# Designing a minibinder against a DUF6922 domain-containing protein

The target is a DUF6922 domain-containing protein from Carboxydocella.

Target sequence: MLPVELHQFFWEYDVQTLDQTAHWFQIIERILEYGDLEANRWLYRTYTREQIAEVVRNSRNISRRTAILWQNLLGIPKEEVVCLNTSCQRNDISFLSN

Starting binder sequence: DELEKLFDFMEENFSPSLRKLVFNLISEISYYFKDRKNKEKIIESALSYFKKFVSDEEELEKVSEFIKLVVEFLENQ

All structures and effects on binding described here come from computer prediction, and none from laboratory measurement.

## Around the target's Arg41, Tyr44 and Arg65

Trial 1 changes glutamate 4 to glycine and aspartate 8 to glutamate in the binder's first helix. The predicted effect is a looser hold on the target. In the starting design, both acids form salt bridges with the target's Arg41, and Glu4 also rests against Tyr44. Glycine has no side chain for either job, and the longer Glu8 keeps its charge but only grazes Arg41. Losing these charge pairs probably explains the decline, though glycine can also destabilize a helix. The starting sequence remains the working design.

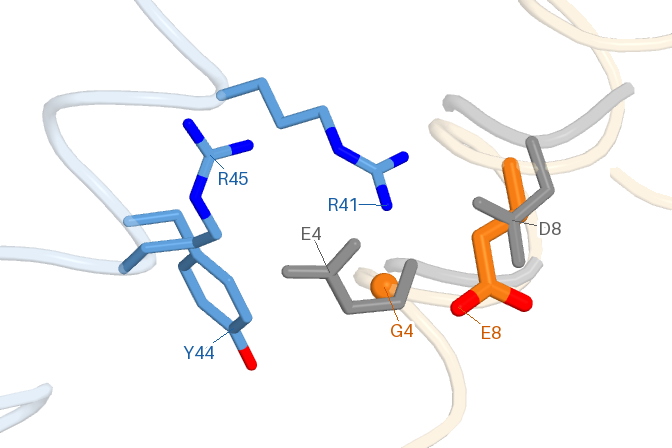
Glutamate 4 to glycine and aspartate 8 to glutamate near Arg41, Tyr44 and Arg45, with old side chains in gray, new ones in orange and target residues in blue. In every panel, a dashed line is a polar contact in that particular model; some don't hold up in repeat predictions, and the text doesn't count them.

Trial 2 changes serine 27 to glutamate in the second helix. With this replacement, the binder's hold is expected to stay about the same. Ser27 hardly reaches the target's Arg65 and Leu69, whereas Glu27 forms a salt bridge with the first and leans on the second. An exposed salt bridge often earns little, because both charges give up favorable contact with water, and that may apply here. The replacement is not kept.

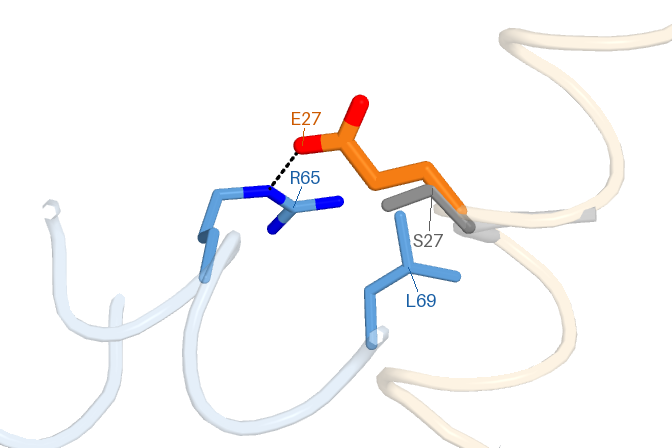
Serine 27 to glutamate, beside the target's Arg65 and Leu69.

Trial 3 changes leucine 3 to lysine and phenylalanine 23 to alanine, and predicted binding falls far below that of the working design. Leu3, in the first helix, normally nestles among the target's Tyr44, Trp70 and Leu73. Phe23, in the second, covers Asp36, Leu37 and Asn40. The variant cannot be placed reliably on the target, so there are no new contacts to read. Putting a charge in a nonpolar patch and removing a large ring could each be costly, and this trial cannot separate them. Both are discarded.

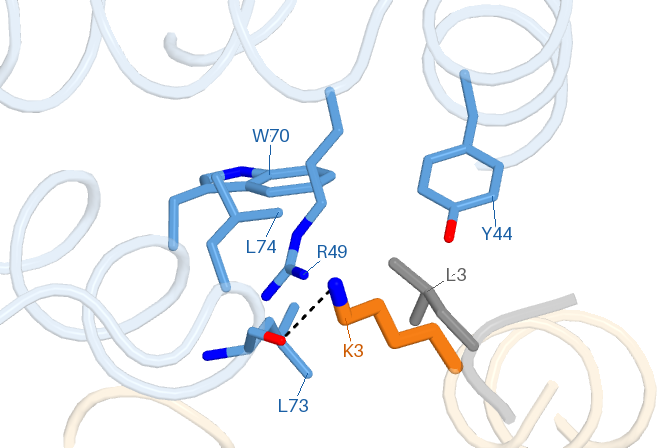
Leucine 3 to lysine, with the target's Tyr44, Arg49, Trp70, Leu73 and Leu74.

Trial 4 changes leucine 3 to phenylalanine alone. In this variant, the modelled interaction is weaker. The ring still meets the target's Tyr44 and Leu73, but trades Trp70 for Leu74. Nearby, the binder's Asp1 loses its hydrogen bond and close contact with Tyr44. Being hydrophobic is apparently not enough here, as a broad, rigid ring seems to unsettle the start of the helix. Leu3 stays.

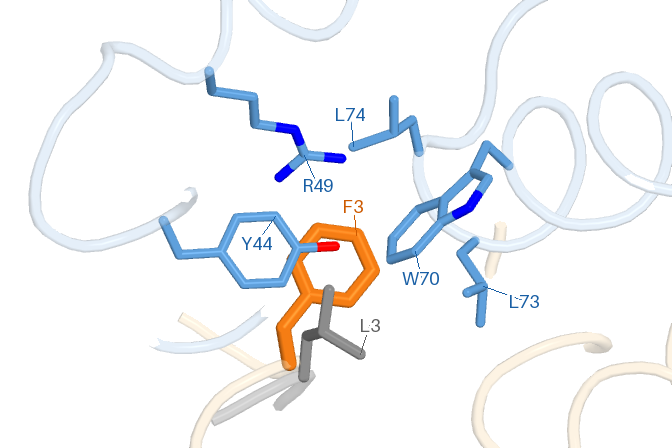
Leucine 3 to phenylalanine, with the target's Tyr44, Arg49, Trp70, Leu73 and Leu74.

## Along the binder's second helix

Trial 5 changes isoleucine 26 to methionine, and the predicted effect is a tighter hold. Ile26 brushes the target's Leu69 and Leu73, while Met26 brushes only Leu69, so the contacts do not explain the gain. Methionine is flexible and generally suits a helix better than isoleucine, which may help the binder's own packing. Met26 enters the working design.

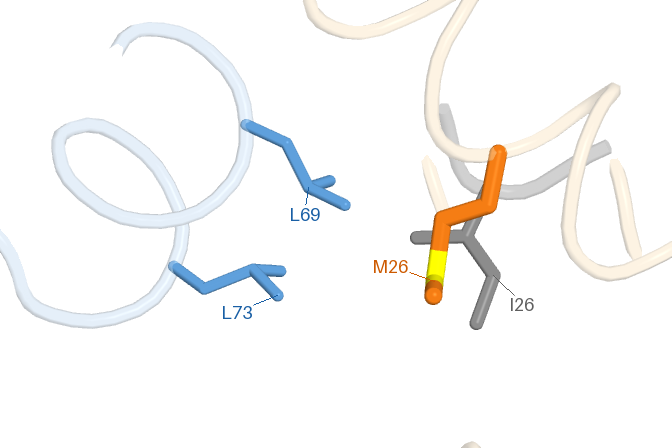
Isoleucine 26 to methionine, near the target's Leu69 and Leu73.

Trial 6 changes lysine 20 to glutamine. With glutamine in place, the hold is expected to remain much as it is. Lys20 has no lasting contact with the target. Gln20 lies against the target's Asp36 and forms a hydrogen bond with the backbone of Leu37. That bond may simply substitute for one with water, leaving little net benefit. The working design keeps Lys20.

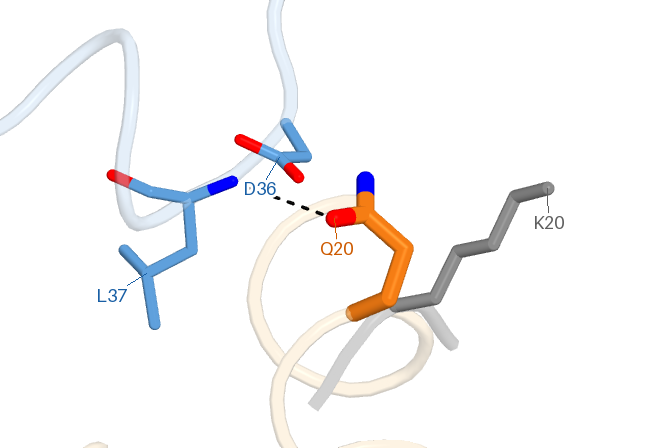
Lysine 20 to glutamine, beside the target's Asp36 and Leu37.

Trial 7 changes serine 27 to glycine and glutamate 28 to proline, and computed binding drops relative to the working design. Gly27 retains only a faint touch on the target's Leu69, and Pro28 gives up the contact that Glu28 makes with Leu96. The binder also shifts on the target. Its Ser30 and Lys34 settle against Asn72, but Ser30 leaves Leu69 and Gln77 loses a hydrogen bond to the Asn72 backbone. Glycine loosens helices and proline interrupts their backbone hydrogen bonding, so distortion of this helix is a plausible cause. Neither is retained.

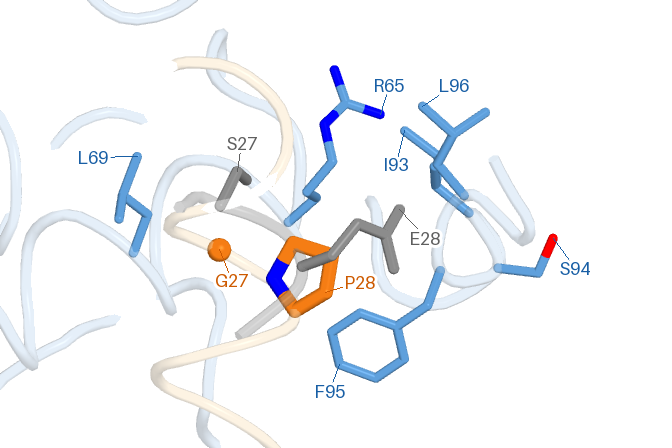
Serine 27 to glycine and glutamate 28 to proline, with the target's Arg65, Leu69 and Ile93 through Leu96.

Trial 8 changes serine 17 to arginine and tyrosine 32 to asparagine. In this variant, the predicted interaction is stronger. Position 17 makes no sustained target contact before or after. Tyr32 rests against Ser94 in the target's C-terminal loop, whereas the smaller Asn32 forms a hydrogen bond with Ser94 and contacts Leu96. The binder's Tyr31 now lies against Ser94 as well. A compact polar side chain may let this loop sit more snugly, although an indirect contribution from Arg17 cannot be excluded. Both replacements are carried forward.

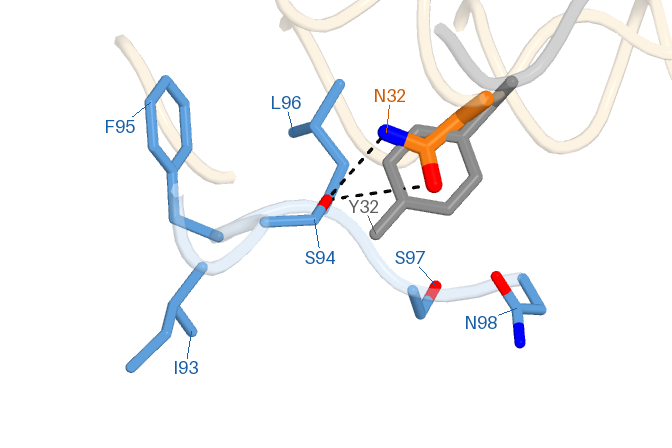
Tyrosine 32 to asparagine, beside the target's loop from Ile93 to Asn98.

## Nonpolar patches and their borders

Trial 9 changes leucine 3 to isoleucine and lysine 34 to tyrosine. The computed effect is a tighter hold. Ile3 keeps the contacts with the target's Tyr44 and Leu73 but lets go of Trp70, which the binder's Phe7 now reaches. On the second helix, Lys34 has no stable partner, while Tyr34 spreads across the target's Ile68, Lys78 and Leu84. An aromatic ring suits those aliphatic surfaces, including the hydrocarbon stem of a lysine. The added coverage is an attractive explanation, but neither replacement is tested alone. Both join the working design.

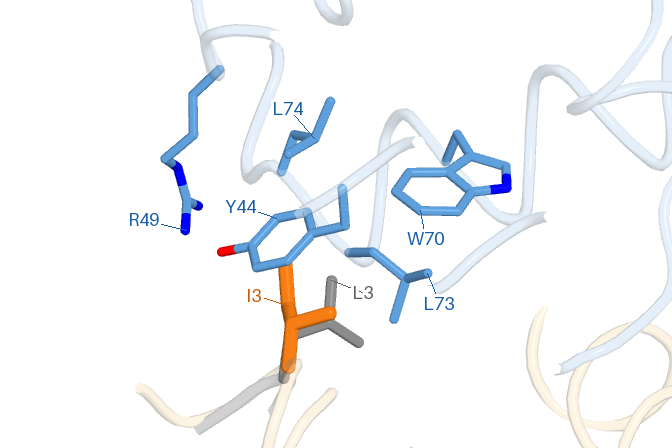
Leucine 3 to isoleucine, with the target's Tyr44, Arg49, Trp70, Leu73 and Leu74.

Trial 10 changes lysine 5 to glutamate and lysine 20 to glutamine. With both present, the hold is predicted to be about the same. Position 5, in the first helix, stays clear of the target with either charge. Gln20 again contacts the target's Asp36 and bonds to the Leu37 backbone. As in trial 6, these extra contacts bring no evident advantage, and the pair is left out.

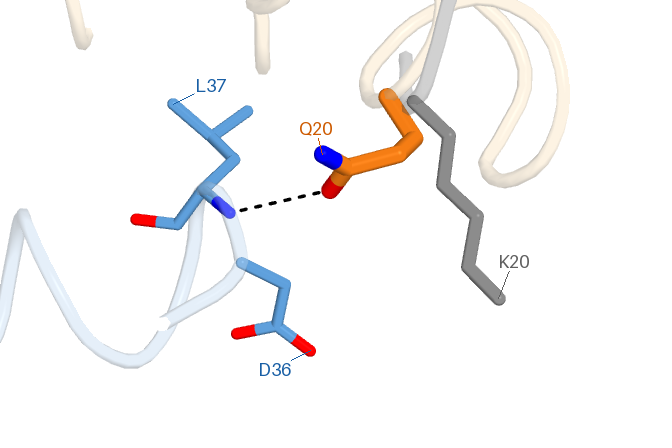
Lysine 20 to glutamine, shown with the target's Asp36 and Leu37.

Trial 11 changes phenylalanine 23 to isoleucine and alanine 46 to arginine, and modelled binding falls sharply. Phe23 spans the target's Leu37 and Asn40, but Ile23 reaches only Leu37. In the third helix, Ala46 skims the target's Leu96, and Arg46 finds no consistent partner. Elsewhere, the binder's Glu11 no longer rests against Arg41, Ser30 loses its hydrogen bond to Asn72, and Tyr34 leaves Leu84. Such scattered losses suggest a poorer overall fit, which could stem from the missing ring, the bulky arginine or both. The working design is unchanged.

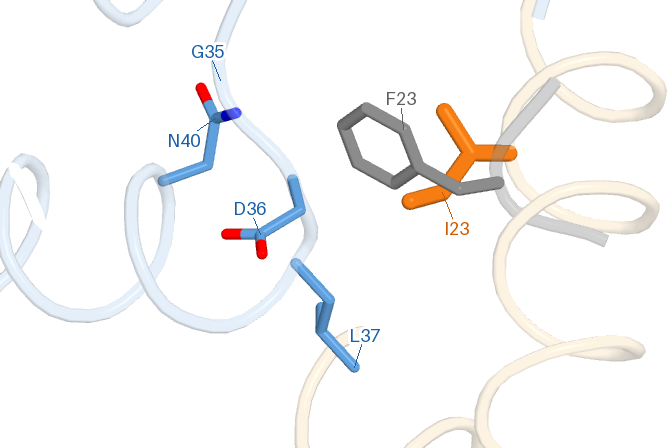
Phenylalanine 23 to isoleucine, with the target's Gly35, Asp36, Leu37 and Asn40.

Trial 12 changes tyrosine 31 to isoleucine and leucine 74 to phenylalanine. In this variant, the predicted interaction is roughly preserved. Ile31 maintains the contact that Tyr31 has with the target's Ile68, while exchanging Ser94 for Arg65. In the fourth helix, Phe74 keeps Leu74's contact with the target's Asn72 and adds one with Leu73. Both positions seem to accept another sizable, largely nonpolar side chain, though opposing effects could be cancelling. Neither replacement is adopted.

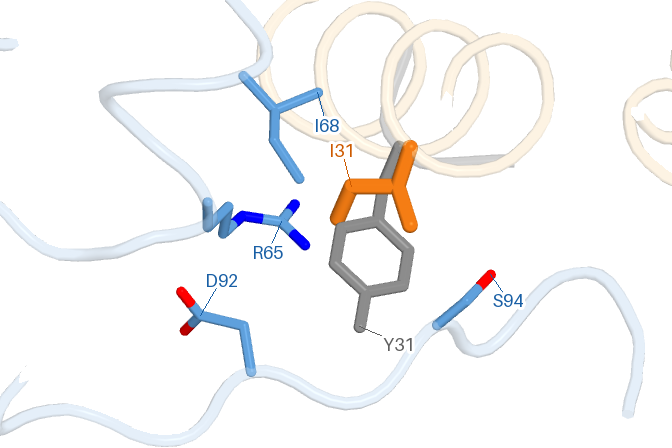
Tyrosine 31 to isoleucine, with the target's Arg65, Ile68, Asp92 and Ser94.

## The binder's termini and the surfaces near Asn72 and Leu96

Trial 13 changes aspartate 1 to serine and glutamine 77 to histidine, at opposite ends of the binder. The predicted effect is a looser hold. Ser1 preserves a hydrogen bond to the target's Tyr44, but lacks Asp1's close fit against that ring and its salt bridge with Arg49. Gln77 forms hydrogen bonds with the backbone of the target's Asn72 and Leu73, whereas His77 only grazes Asn72. The binder's Phe7 also eases away from Tyr44, and Glu11 from Arg41. Both ends lose polar attachments, so either could account for the decline. Asp1 and Gln77 remain.

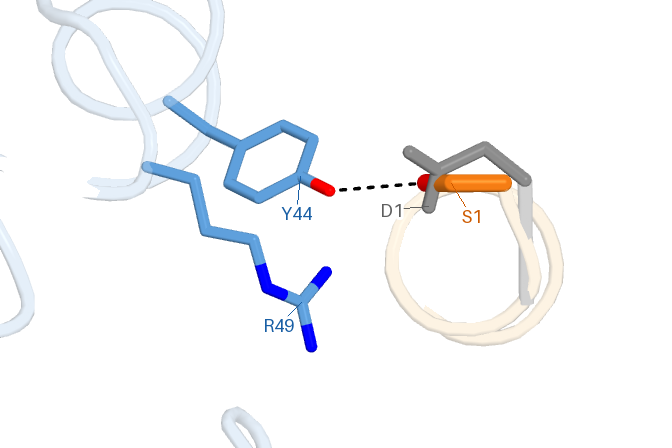
Aspartate 1 to serine, beside the target's Tyr44 and Arg49.

Trial 14 changes glutamate 28 to proline and phenylalanine 73 to valine. With these replacements, the hold is expected to loosen. In the current working design, Glu28 forms a salt bridge with the target's Arg65, makes hydrogen bonds to Ser94 and the Phe95 backbone, and lies against Phe95 and Leu96. Pro28 keeps only a trace of contact with Arg65. In the fourth helix, Val73 scarcely reaches the target's Leu73, on which Phe73 rests.

The binder's Met26 gains contact with Leu73, and Gln77 with Asn72 and Leu73, but Phe7 loses Trp70. Arg19 loses its salt bridge to the target's Glu38, while Glu11 escapes a like-charge encounter with that residue. Both variants containing Pro28 fare worse, which casts suspicion on proline without isolating it. This pair is dropped.

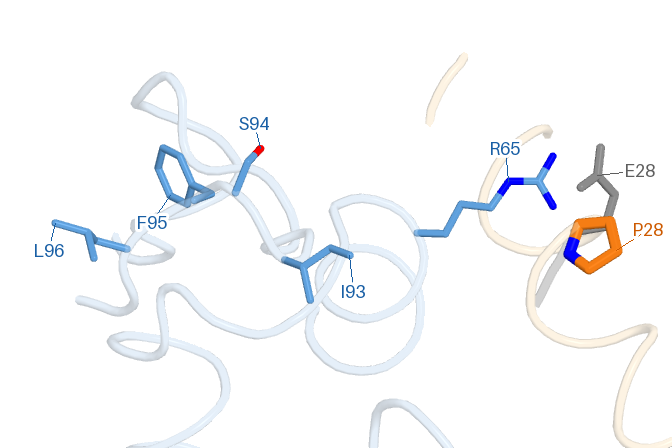
Glutamate 28 to proline, with the target's Arg65 and Ile93 through Leu96.

Trial 15 changes alanine 46 to valine and glutamine 77 to histidine, and predicted binding lands far below that of the working design. His77 again forfeits the hydrogen bonds to the backbone of the target's Asn72 and Leu73. Val46, like alanine, only skims the target's Leu96, so the contacts leave the size of the drop unexplained. Both variants that enlarge position 46 do very poorly, hinting at limited room there, but each carries another replacement. Neither change is kept.

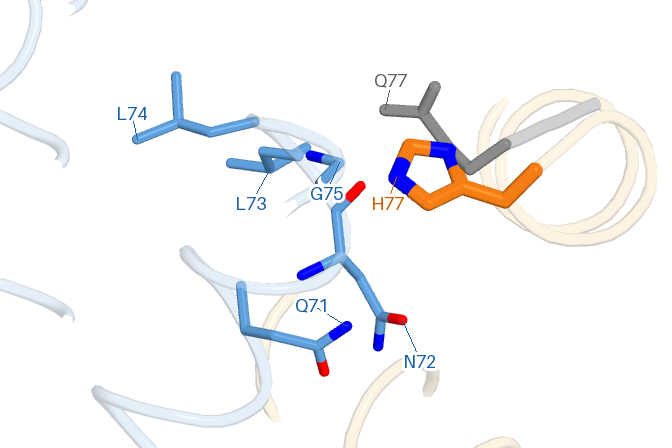
Glutamine 77 to histidine, beside the target's Gln71 through Gly75.

Trial 16 changes serine 30 to tyrosine in the second helix. In this variant, the modelled interaction is greatly weakened. Ser30 fits against the target's Leu69 and forms a hydrogen bond with Asn72. Tyr30 touches Leu69, Asn72 and Leu73, and the binder's Ser27 also comes to rest on Leu69. However, the bond from position 30 to Asn72 disappears, as does Gln77's bond to the Leu73 backbone. The ring probably crowds a spot suited to a small polar group, so touching more of the target does not mean fitting it better. Ser30 stays.

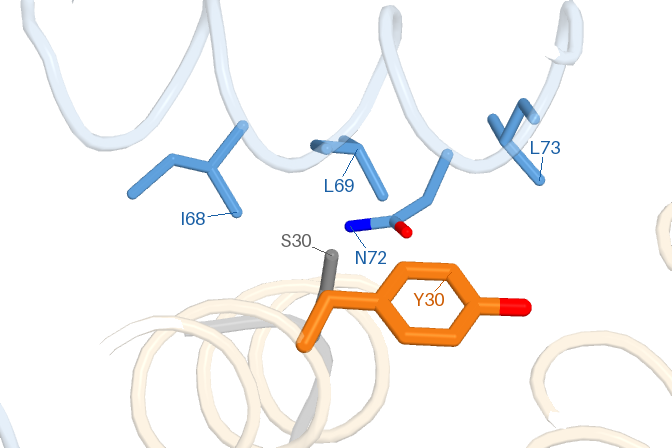
Serine 30 to tyrosine, with the target's Ile68, Leu69, Asn72 and Leu73.

Trial 17 changes leucine 74 to phenylalanine alone, and the predicted hold is neither clearly tighter nor looser. The ring again extends the contact from the target's Asn72 to Leu73, with no apparent benefit. This result also suggests that tyrosine 31 to isoleucine is close to neutral in trial 12. Leu74 is retained.

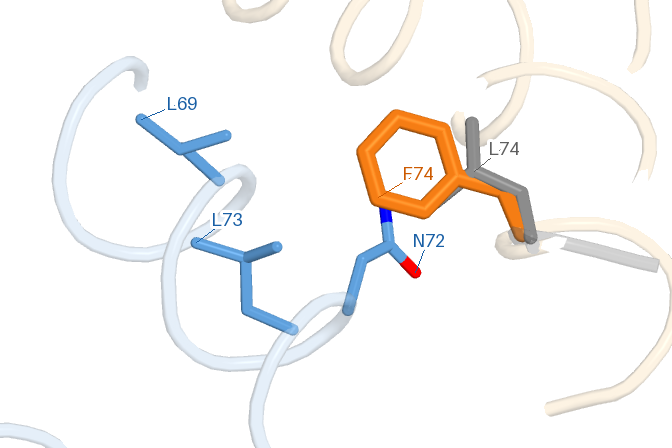
Leucine 74 to phenylalanine, with the target's Leu69, Asn72 and Leu73.

## What the predictions favor

The best design is the one reached in trial 9. It differs from the start by leucine 3 to isoleucine, serine 17 to arginine, isoleucine 26 to methionine, tyrosine 32 to asparagine and lysine 34 to tyrosine. It is predicted to bind far better than the starting design, with a confidently modelled interface.

Final binder sequence: DEIEKLFDFMEENFSPRLRKLVFNLMSEISYNFYDRKNKEKIIESALSYFKKFVSDEEELEKVSEFIKLVVEFLENQ

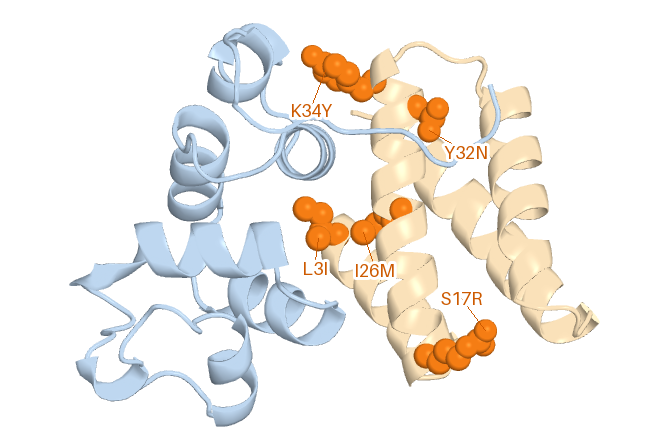
The whole final complex, with the target in pale blue, the binder in pale orange and side chains that differ from the start as orange spheres.

The predictions favor nonpolar side chains matched to the space available. On the binder, isoleucine or leucine at position 3 and the ring of Phe7 cover the target's Tyr44, Trp70 and Leu73. Phe23 covers Leu37 and Asn40, Met26 sits by Leu69, and Tyr34 reaches Ile68, Lys78 and Leu84.

Around these patches, the favored design meets the target's arginines with acids: Asp1 for Arg49, Glu4, Asp8 and Glu11 for Arg41, and Glu28 for Arg65. The binder's Ser30 and Gln77 supply hydrogen bonds around the target's Asn72. Its Glu28 and Asn32 hold the target's C-terminal loop, together with Ser45 and Tyr49, which no trial tests.

The clearest replacements to avoid are aromatic rings at binder positions 3 and 30. Paired trials also argue, less directly, against lysine at 3, a smaller residue at 23, glycine or proline in the contacting helices, a larger residue at 46 and histidine at 77. The added contacts tried at positions 20, 27 and 74 bring little predicted gain, so the predictions favor preserving the existing fit and hydrogen bonds over simply touching more of the target.